# Minibinder swaps against a DUF3846 domain-containing protein from Eubacteriales

Target sequence: MSNENKIRILYVQPGKYPEERFVSNELHPLQQLVGGYMQAVYPWSKDKVALVCNDSGKVDGLPLNRYIEDYDVIAGNFFICGFSVEEFCSLTDKQFRYYEKLFRDPELFLPTPIGIMPMKCTPDQYKRLMQERNTANRGER

Starting binder: SKLEELKKEQRAVKHATWGGEDDVLILEFSIKKITVLVEEEKDKENKKKKKAMKKKLEDLYKIYSKKWKKFKKKLKKVKKKVEEAEN

Folding the sequences together gives this model.
Amino acid sequence: MSNENKIRILYVQPGKYPEERFVSNELHPLQQLVGGYMQAVYPWSKDKVALVCNDSGKVDGLPLNRYIEDYDVIAGNFFICGFSVEEFCSLTDKQFRYYEKLFRDPELFLPTPIGIMPMKCTPDQYKRLMQERNTANRGER
Amino acid sequence: SKLEELKKEQRAVKHATWGGEDDVLILEFSIKKITVLVEEEKDKENKKKKKAMKKKLEDLYKIYSKKWKKFKKKLKKVKKKVEEAEN
Repeated sequence: MSNENKIRILYVQPGKYPEERFVSNELHPLQQLVGGYMQAVYPWSKDKVALVCNDSGKVDGLPLNRYIEDYDVIAGNFFICGFSVEEFCSLTDKQFRYYEKLFRDPELFLPTPIGIMPMKCTPDQYKRLMQERNTANRGER
Repeated sequence: SKLEELKKEQRAVKHATWGGEDDVLILEFSIKKITVLVEEEKDKENKKKKKAMKKKLEDLYKIYSKKWKKFKKKLKKVKKKVEEAEN
């Protein structure tokens, strides 16, 4: 059956609401989701889930996606999946609902003297405000 | 030469405010975007969050105003020295 090796994940992209996806639990399909080599991290020690992102996303200048409390900011696309016996697996319904709510709103990452400030917004606000260019940045790219 | 040293100082002043005058303008842009987010927040349950965001915005604006004043003052000082050296 074409779905026997598929796992249920939460897929999170910059500027967008998270999406449910059913993907093949194989190297190449998973790498395509994050746009390169994968990095798995485990920011929630009491839950059996993995956050999987691009392992060089910040260095490659991928757009900042979401801030993870007590961990770091994630650059580029990422997904949340279950983790059991050192394997990725499907999210349970409880896990999916929790992380969908946690990552519901897109975030703008705005530079300030006290650091980059994540600000929750809607996808429409993200598109509009991300396309506004800072005048000072045009000459330095 | 003395002129080259002053022009080097002028460039340094432009970069000393967390990367120069461009960073002051970038903060201004960030403040404007945060202002839009605050003004457009319509969720009734977010009134307390909107107030907290407004407070953060006020604090950032104080920082911006103070740094802008300091930056312009330093830049005017160095610019006068460069103009005097060129004459």

All structures and binding outcomes here were computed, and none was measured.

## Step 1: W18→Y + K33→A

Both swaps lay in the binder's first helix. The starting design had no reliable modelled pose, so neither W18 nor K33 had known partners. According to the structural model, the pair increased binding to the target, and the variant became the working design.

A33 packed against the target's L110 and L129, while Y18 made no consistent contact. A methyl group plausibly suited those leucines better than a long, charged lysine, although the two swaps were not separated.

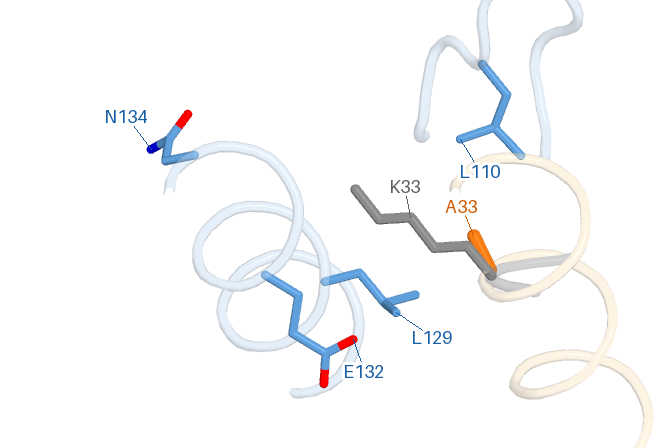
K33→A near target residues L110 and L129, with the old side chain gray, the new one orange and the target's residues blue. In every panel, a dashed line is a polar contact in that particular model; some don't hold up in repeat predictions, and the text doesn't count them.

## Step 2: S30→W + V36→W + K67→Y

In the first helix, S30 hydrogen-bonded to the backbone of the target's P111, and V36 lay against its L129. K67, in the second helix, only grazed target P113. Together the swaps greatly weakened predicted binding and were dropped.

The model could no longer place the binder with confidence. Two tryptophans may have crowded the interface, and serine's hydroxyl was gone, but no single swap could be blamed.

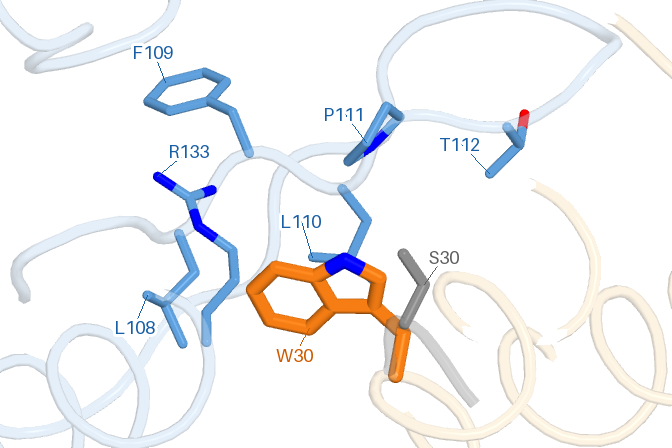
S30→W beside target residues L110, P111 and T112.

## Step 3: F29→L + A33→K

Binder F29 rested on L129, E132 and R133 of a target helix, and A33 on the target's L110 and L129. For this variant, the predicted strength of binding shrank sharply, and the working design stayed as it was.

No dependable pose remained. The returning lysine was a likely cause, since it put a charge where alanine had met two leucines, though the smaller side chain at 29 could have contributed.

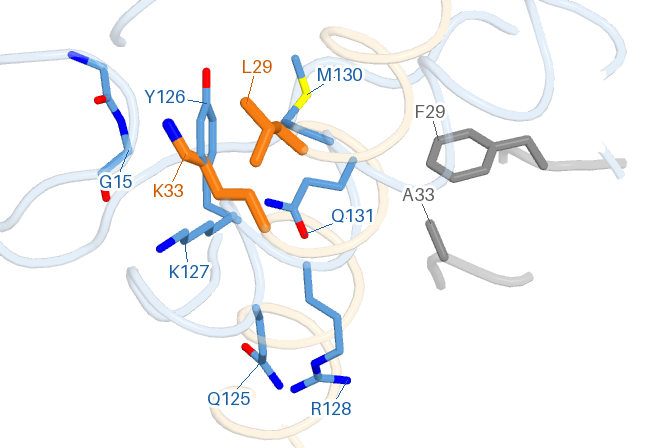
F29→L + A33→K laid onto the earlier design's pose, with target residues including Q125, Y126, R128 and M130.

## Step 4: S30→K

This swap changed only S30, the binder's link to the backbone of target P111. In the S30→K variant, the modelled bond with the target was far weaker than in the working design, so serine stayed.

The binder lost its defined position. A short hydroxyl side chain can reach a backbone group while two chains sit close together. Lysine, like tryptophan in step 2, was probably too large to preserve that arrangement.

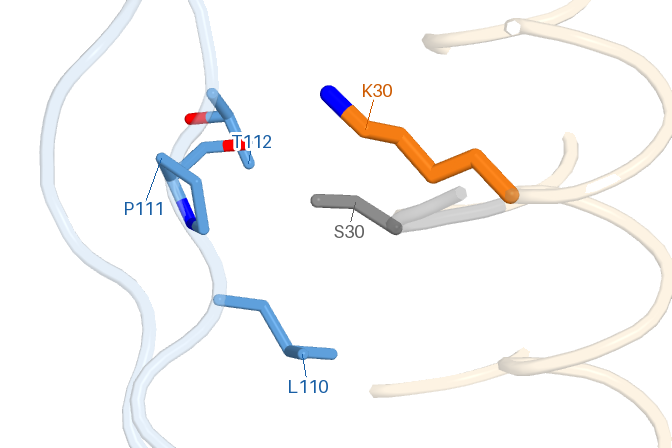
S30→K laid onto the earlier design's pose, near target residues L110, P111 and T112.

## Step 5: F29→Y

This swap added a hydroxyl to the binder ring that lay on the target's L129, E132 and R133. Incorporating F29→Y did not appreciably alter predicted affinity, and it was not carried forward.

Y29 kept those partners, reached target L110 and hydrogen-bonded to the backbone of L129. The extra contacts brought no evident gain, perhaps because a new hydrogen bond often just replaces one with water.

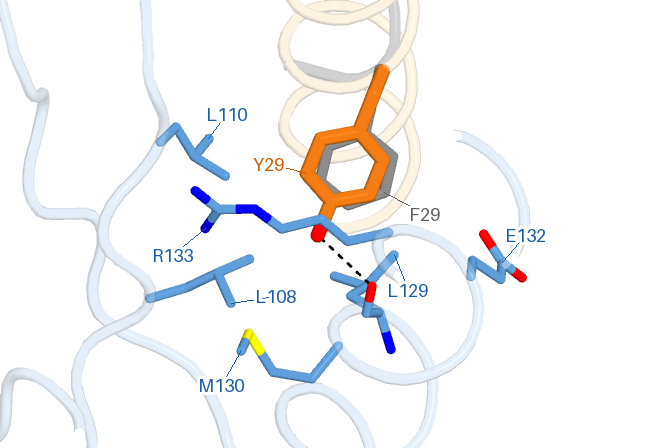
F29→Y among target residues L110, L129, E132 and R133.

## Step 6: L27→D

L27, in the binder's first helix, packed against P113 in a target loop. In the L27→D variant, the binder's predicted hold on the target was weaker, and leucine was kept.

The model gave no trustworthy pose. Proline's ring offers a nonpolar surface that leucine can cover, whereas a short, charged aspartate would likely prefer to stay in water.

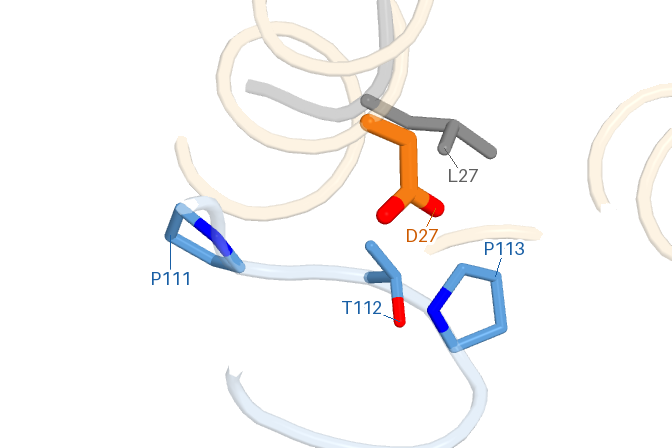
L27→D beside target residues P111, T112 and P113.

## Step 7: L60→F

L60, in the binder's second helix, touched the target's T112. According to the structural model, L60→F greatly increased binding to the target, and this variant became the working design.

F60 lay against target I114, and the pose shifted. Binder D23 gained contact with P113, and I26 with T112 and P113. Meanwhile binder F29 left L129, A33 left L110 and I63 left P113. The gain may have come from this reseating along the target's T112–I114 stretch more than from the ring's own contact.

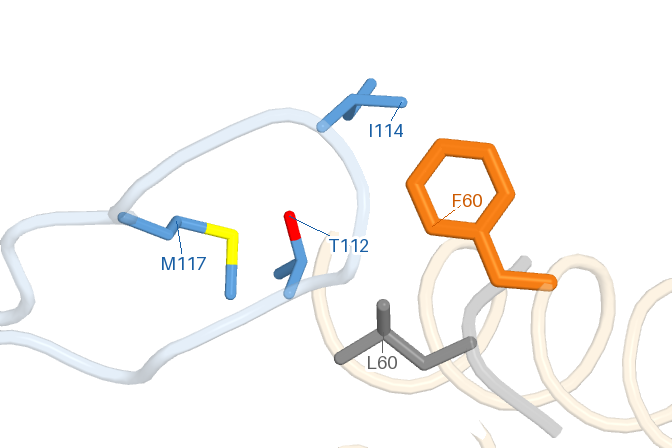
L60→F near target residues T112, I114 and M117.

## Step 8: E40→K

E40, in the binder's first helix, formed a salt bridge with the target's R128 and a hydrogen bond with its Q125. Swapping it for lysine weakened predicted binding by a wide margin, so glutamate stayed.

K40 only brushed Q125, and binder I26 lost contact with target P113. The charge reversal removed both polar links and put a positive group near an arginine, which most likely accounted for the drop.

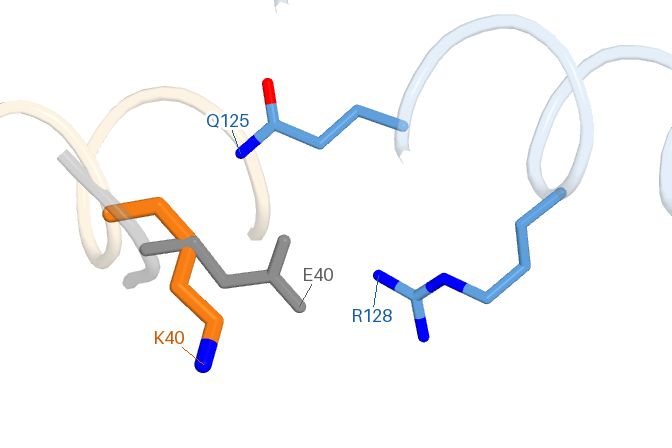
E40→K with target residues Q125 and R128.

## Step 9: L37→I

Binder L37 sat between M119 on a target strand and Q125 and L129 on the target helix. For the L37→I variant, the predicted strength of binding persisted at about the same level, and the working design kept leucine.

I37 still touched M119 and L129 but traded Q125 for C121, while binder I26 lost target P113. This largely nonpolar site apparently accepted either shape of a medium-sized hydrophobic side chain.

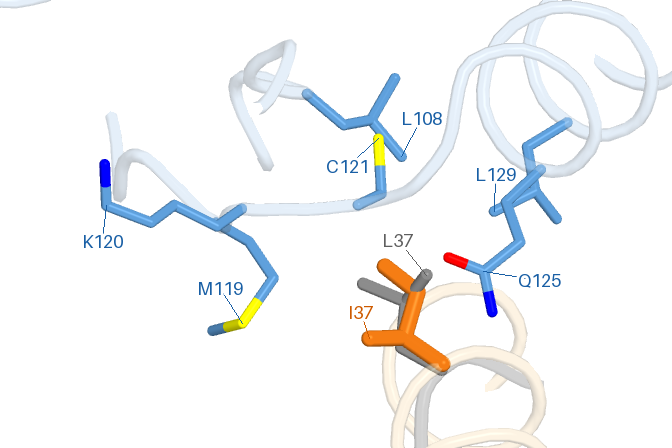
L37→I among target residues M119, C121, Q125 and L129.

## Step 10: M53→F + L57→Q

In the binder's second helix, M53 covered the target's M117 and M119, and L57 also touched M117. In the double variant, the computed bond with the target was much weaker than in the working design, and both swaps were discarded.

No convincing pose emerged. A rigid ring at 53 may have fitted poorly against the methionines, or a polar glutamine at 57 may have spoiled their hydrophobic cover. This step could not distinguish the two.

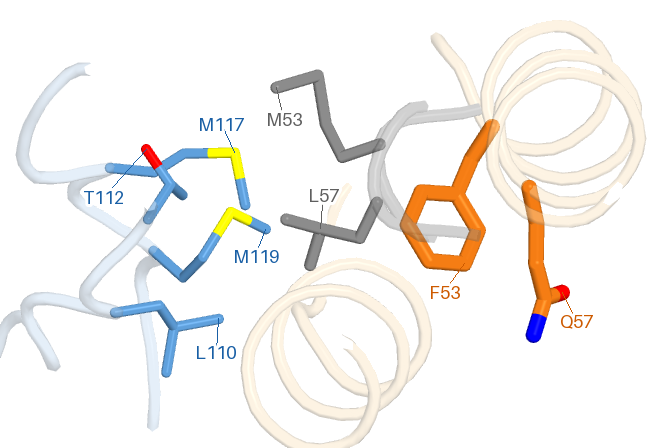
M53→F + L57→Q laid onto the earlier design's pose, near target residues M117 and M119.

## Step 11: F29→I

Since the shift in step 7, binder F29 had packed against the target's P111 and R133. Incorporating F29→I left predicted affinity essentially unaltered, and phenylalanine remained.

I29 had no lasting contact with the target. Extra contacts at this position had not helped in step 5, and losing them did no evident harm here, which suggested that it carried little of the interface.

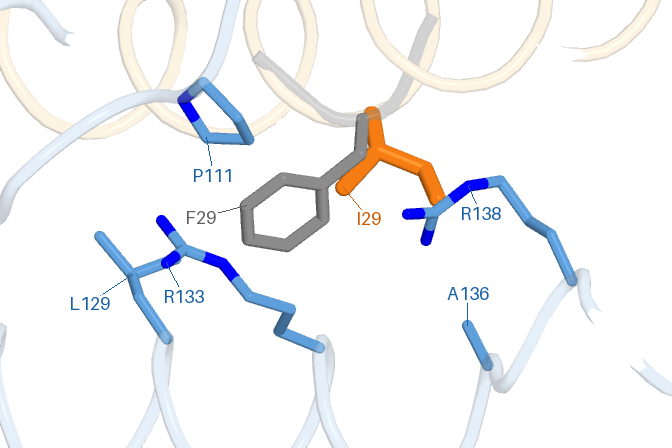
F29→I near target residues P111, L129 and R133.

## Step 12: F60→N

Binder F60 lay against I114 in the target loop. In the F60→N variant, the binder's modelled hold on the target was about unchanged, and the working design kept F60.

The small, polar N60 found no regular partner. The ring's contact with I114 therefore seemed dispensable, and the contacts did not explain why both residues fared so much better than the earlier leucine.

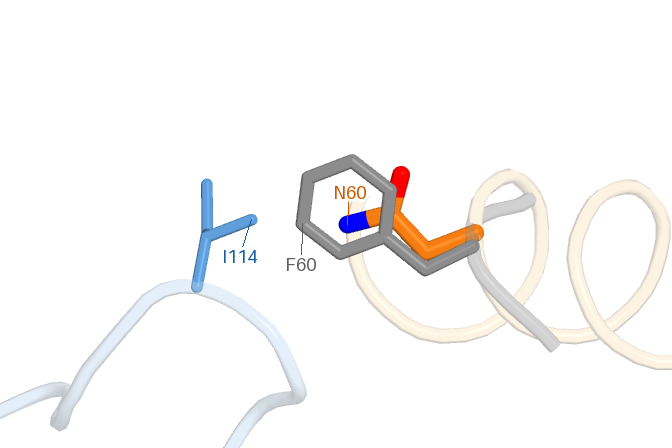
F60→N beside target residue I114.

## Step 13: D23→N + F29→M + M53→L

Binder D23 touched the target's P113, F29 its P111 and R133, and M53 its M117 and M119. According to the structural model, the three swaps decreased binding to the target, and none was adopted.

N23 and L53 kept their predecessors' partners, M29 kept only R133, and binder I26 lost P113. Similar losses had been tolerated in steps 9 and 11, so the contacts did not account for the decline or single out a swap.

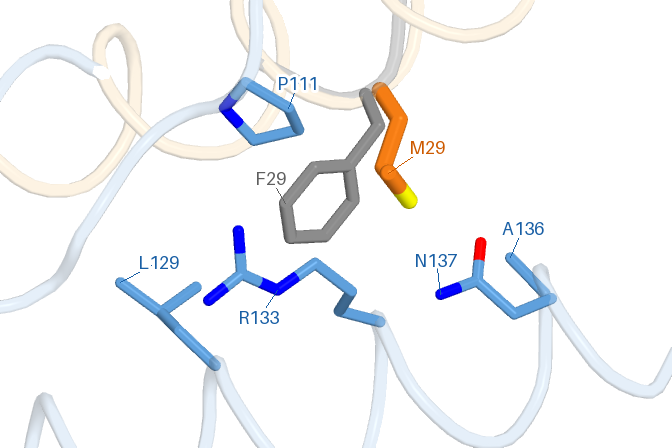
F29→M near target residues P111, L129 and R133.

## Step 14: D23→F

D23, in the binder's first helix, packed against target P113. Replacing it with phenylalanine weakened predicted binding, so aspartate stayed.

F23 still touched P113, but binder I26 lost both T112 and P113, and F29 lost P111. In the second helix, L57 gained target T112 and F60 gained P113. The ring may have nudged the first helix away from the target. Alternatively, the negative charge, also removed in step 13, may have mattered, although D23 showed no salt bridge.

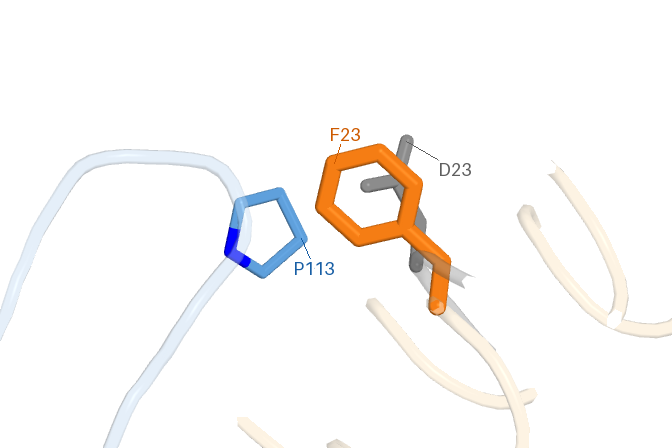
D23→F beside target residue P113.

## Step 15: I34→A + M53→V + F60→L

Binder I34 touched the target's L110 and M119, M53 its M117 and M119, and F60 its I114. For the triple variant, the predicted strength of binding grew, and it became the working design.

A34 kept only M119, V53 kept both methionines, and L60 reached both T112 and I114. Binder L27 gained target T112, while I26 lost P113. Smaller side chains may have let the helices settle more closely, but no swap could be credited alone. Leucine's return at 60 suggested that the best residue there depended on its surroundings.

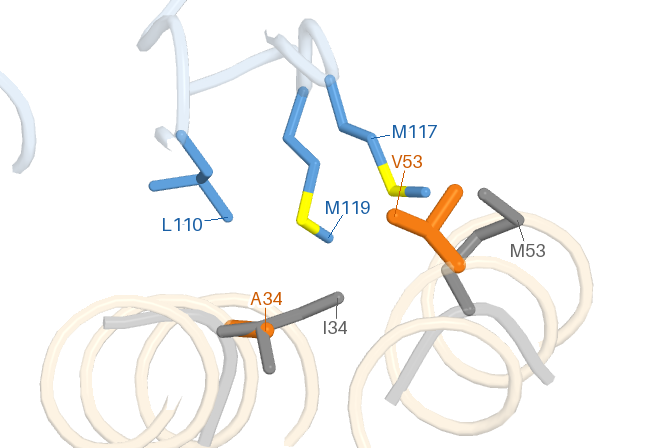
M53→V and I34→A near target residues L110, M117 and M119.

## Step 16: Y18→W + F29→I + A33→K

Binder Y18 had no persistent partner, F29 now lay on the target's E132 and R133, and A33 touched its L129. In this variant, the predicted bond with the target was far weaker than in the working design, and all three swaps were rejected.

The pose became uncertain. Lysine at 33 was the likeliest cause, since F29→I had been tolerated earlier and position 18 made no contact. The starting design and the step 3 variant had also carried K33 and lacked a reliable pose, although that swap was never tested alone.

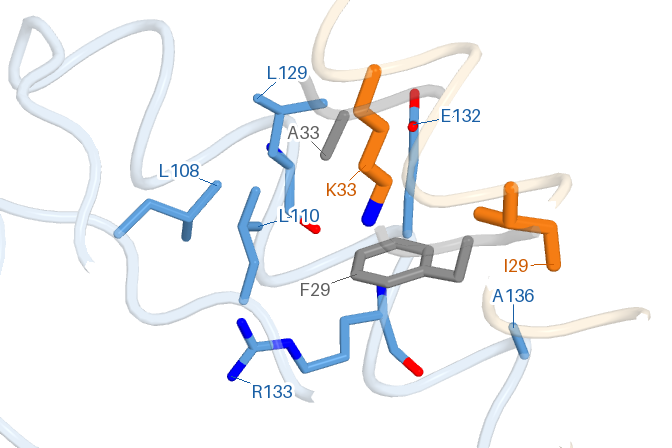
F29→I and A33→K laid onto the earlier design's pose, near target residues L110, L129, E132 and R133.

## Step 17: F29→L + A34→I + W68→Y

Binder F29 touched the target's E132 and R133, A34 touched its M119, and W68 in the second helix had no stable contact. Incorporating these swaps made no real difference to predicted affinity, and they were not kept.

L29 met target A136 instead, I34 reached L110 as well as M119, and Y68 stayed unengaged. Binder A33 lost target L129. Unless opposing effects cancelled, position 34 accepted either size, so alanine there was probably not essential to the gain in step 15.

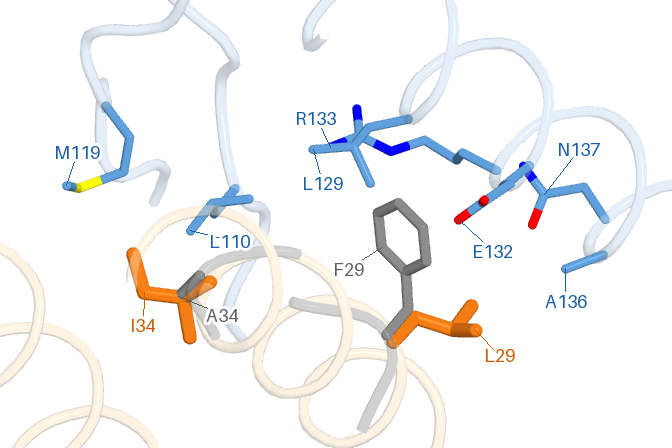
F29→L and A34→I among target residues L110, M119, R133 and A136.

## The resulting design

The best design came from step 15 and differed from the start by W18→Y + K33→A + I34→A + M53→V. It had a confidently modelled interface and far stronger predicted binding than the starting binder.

Final binder: SKLEELKKEQRAVKHATYGGEDDVLILEFSIKAATVLVEEEKDKENKKKKKAVKKKLEDLYKIYSKKWKKFKKKLKKVKKKVEEAEN

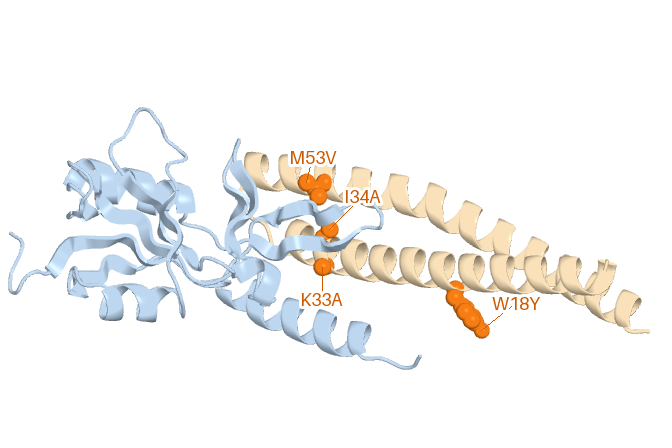
The whole final complex, with the target pale blue, the binder pale orange and the side chains that differ from the start as orange spheres.

## What the target wanted from a binder

The predictions favored two polar anchors on the binder's first helix: a small serine at 30 for the backbone of target P111, and glutamate at 40 for target Q125 and R128. Around them, they favored nonpolar side chains: leucine at 27 against the target's T112 and P113, alanine at 33 and valine at 36 against L129, and leucine or isoleucine at 37 between M119 and L129. Aspartate was preferred at 23, for unclear reasons.

On the second helix, binder V53 and L57 covered the target's M117 and M119 in the best model, though neither position was varied alone. Binder I26, K50 and Y64 also met the target but were never changed. Positions 29 and 34 appeared permissive, and the preference at 60 seemed to depend on context.

The predictions argued against a long side chain at 30, a positive charge at 40, aspartate at 27 and phenylalanine at 23. On evidence from combined swaps only, they also disfavored lysine at 33, tryptophan at 36, and the pairing of a ring at 53 with a polar residue at 57.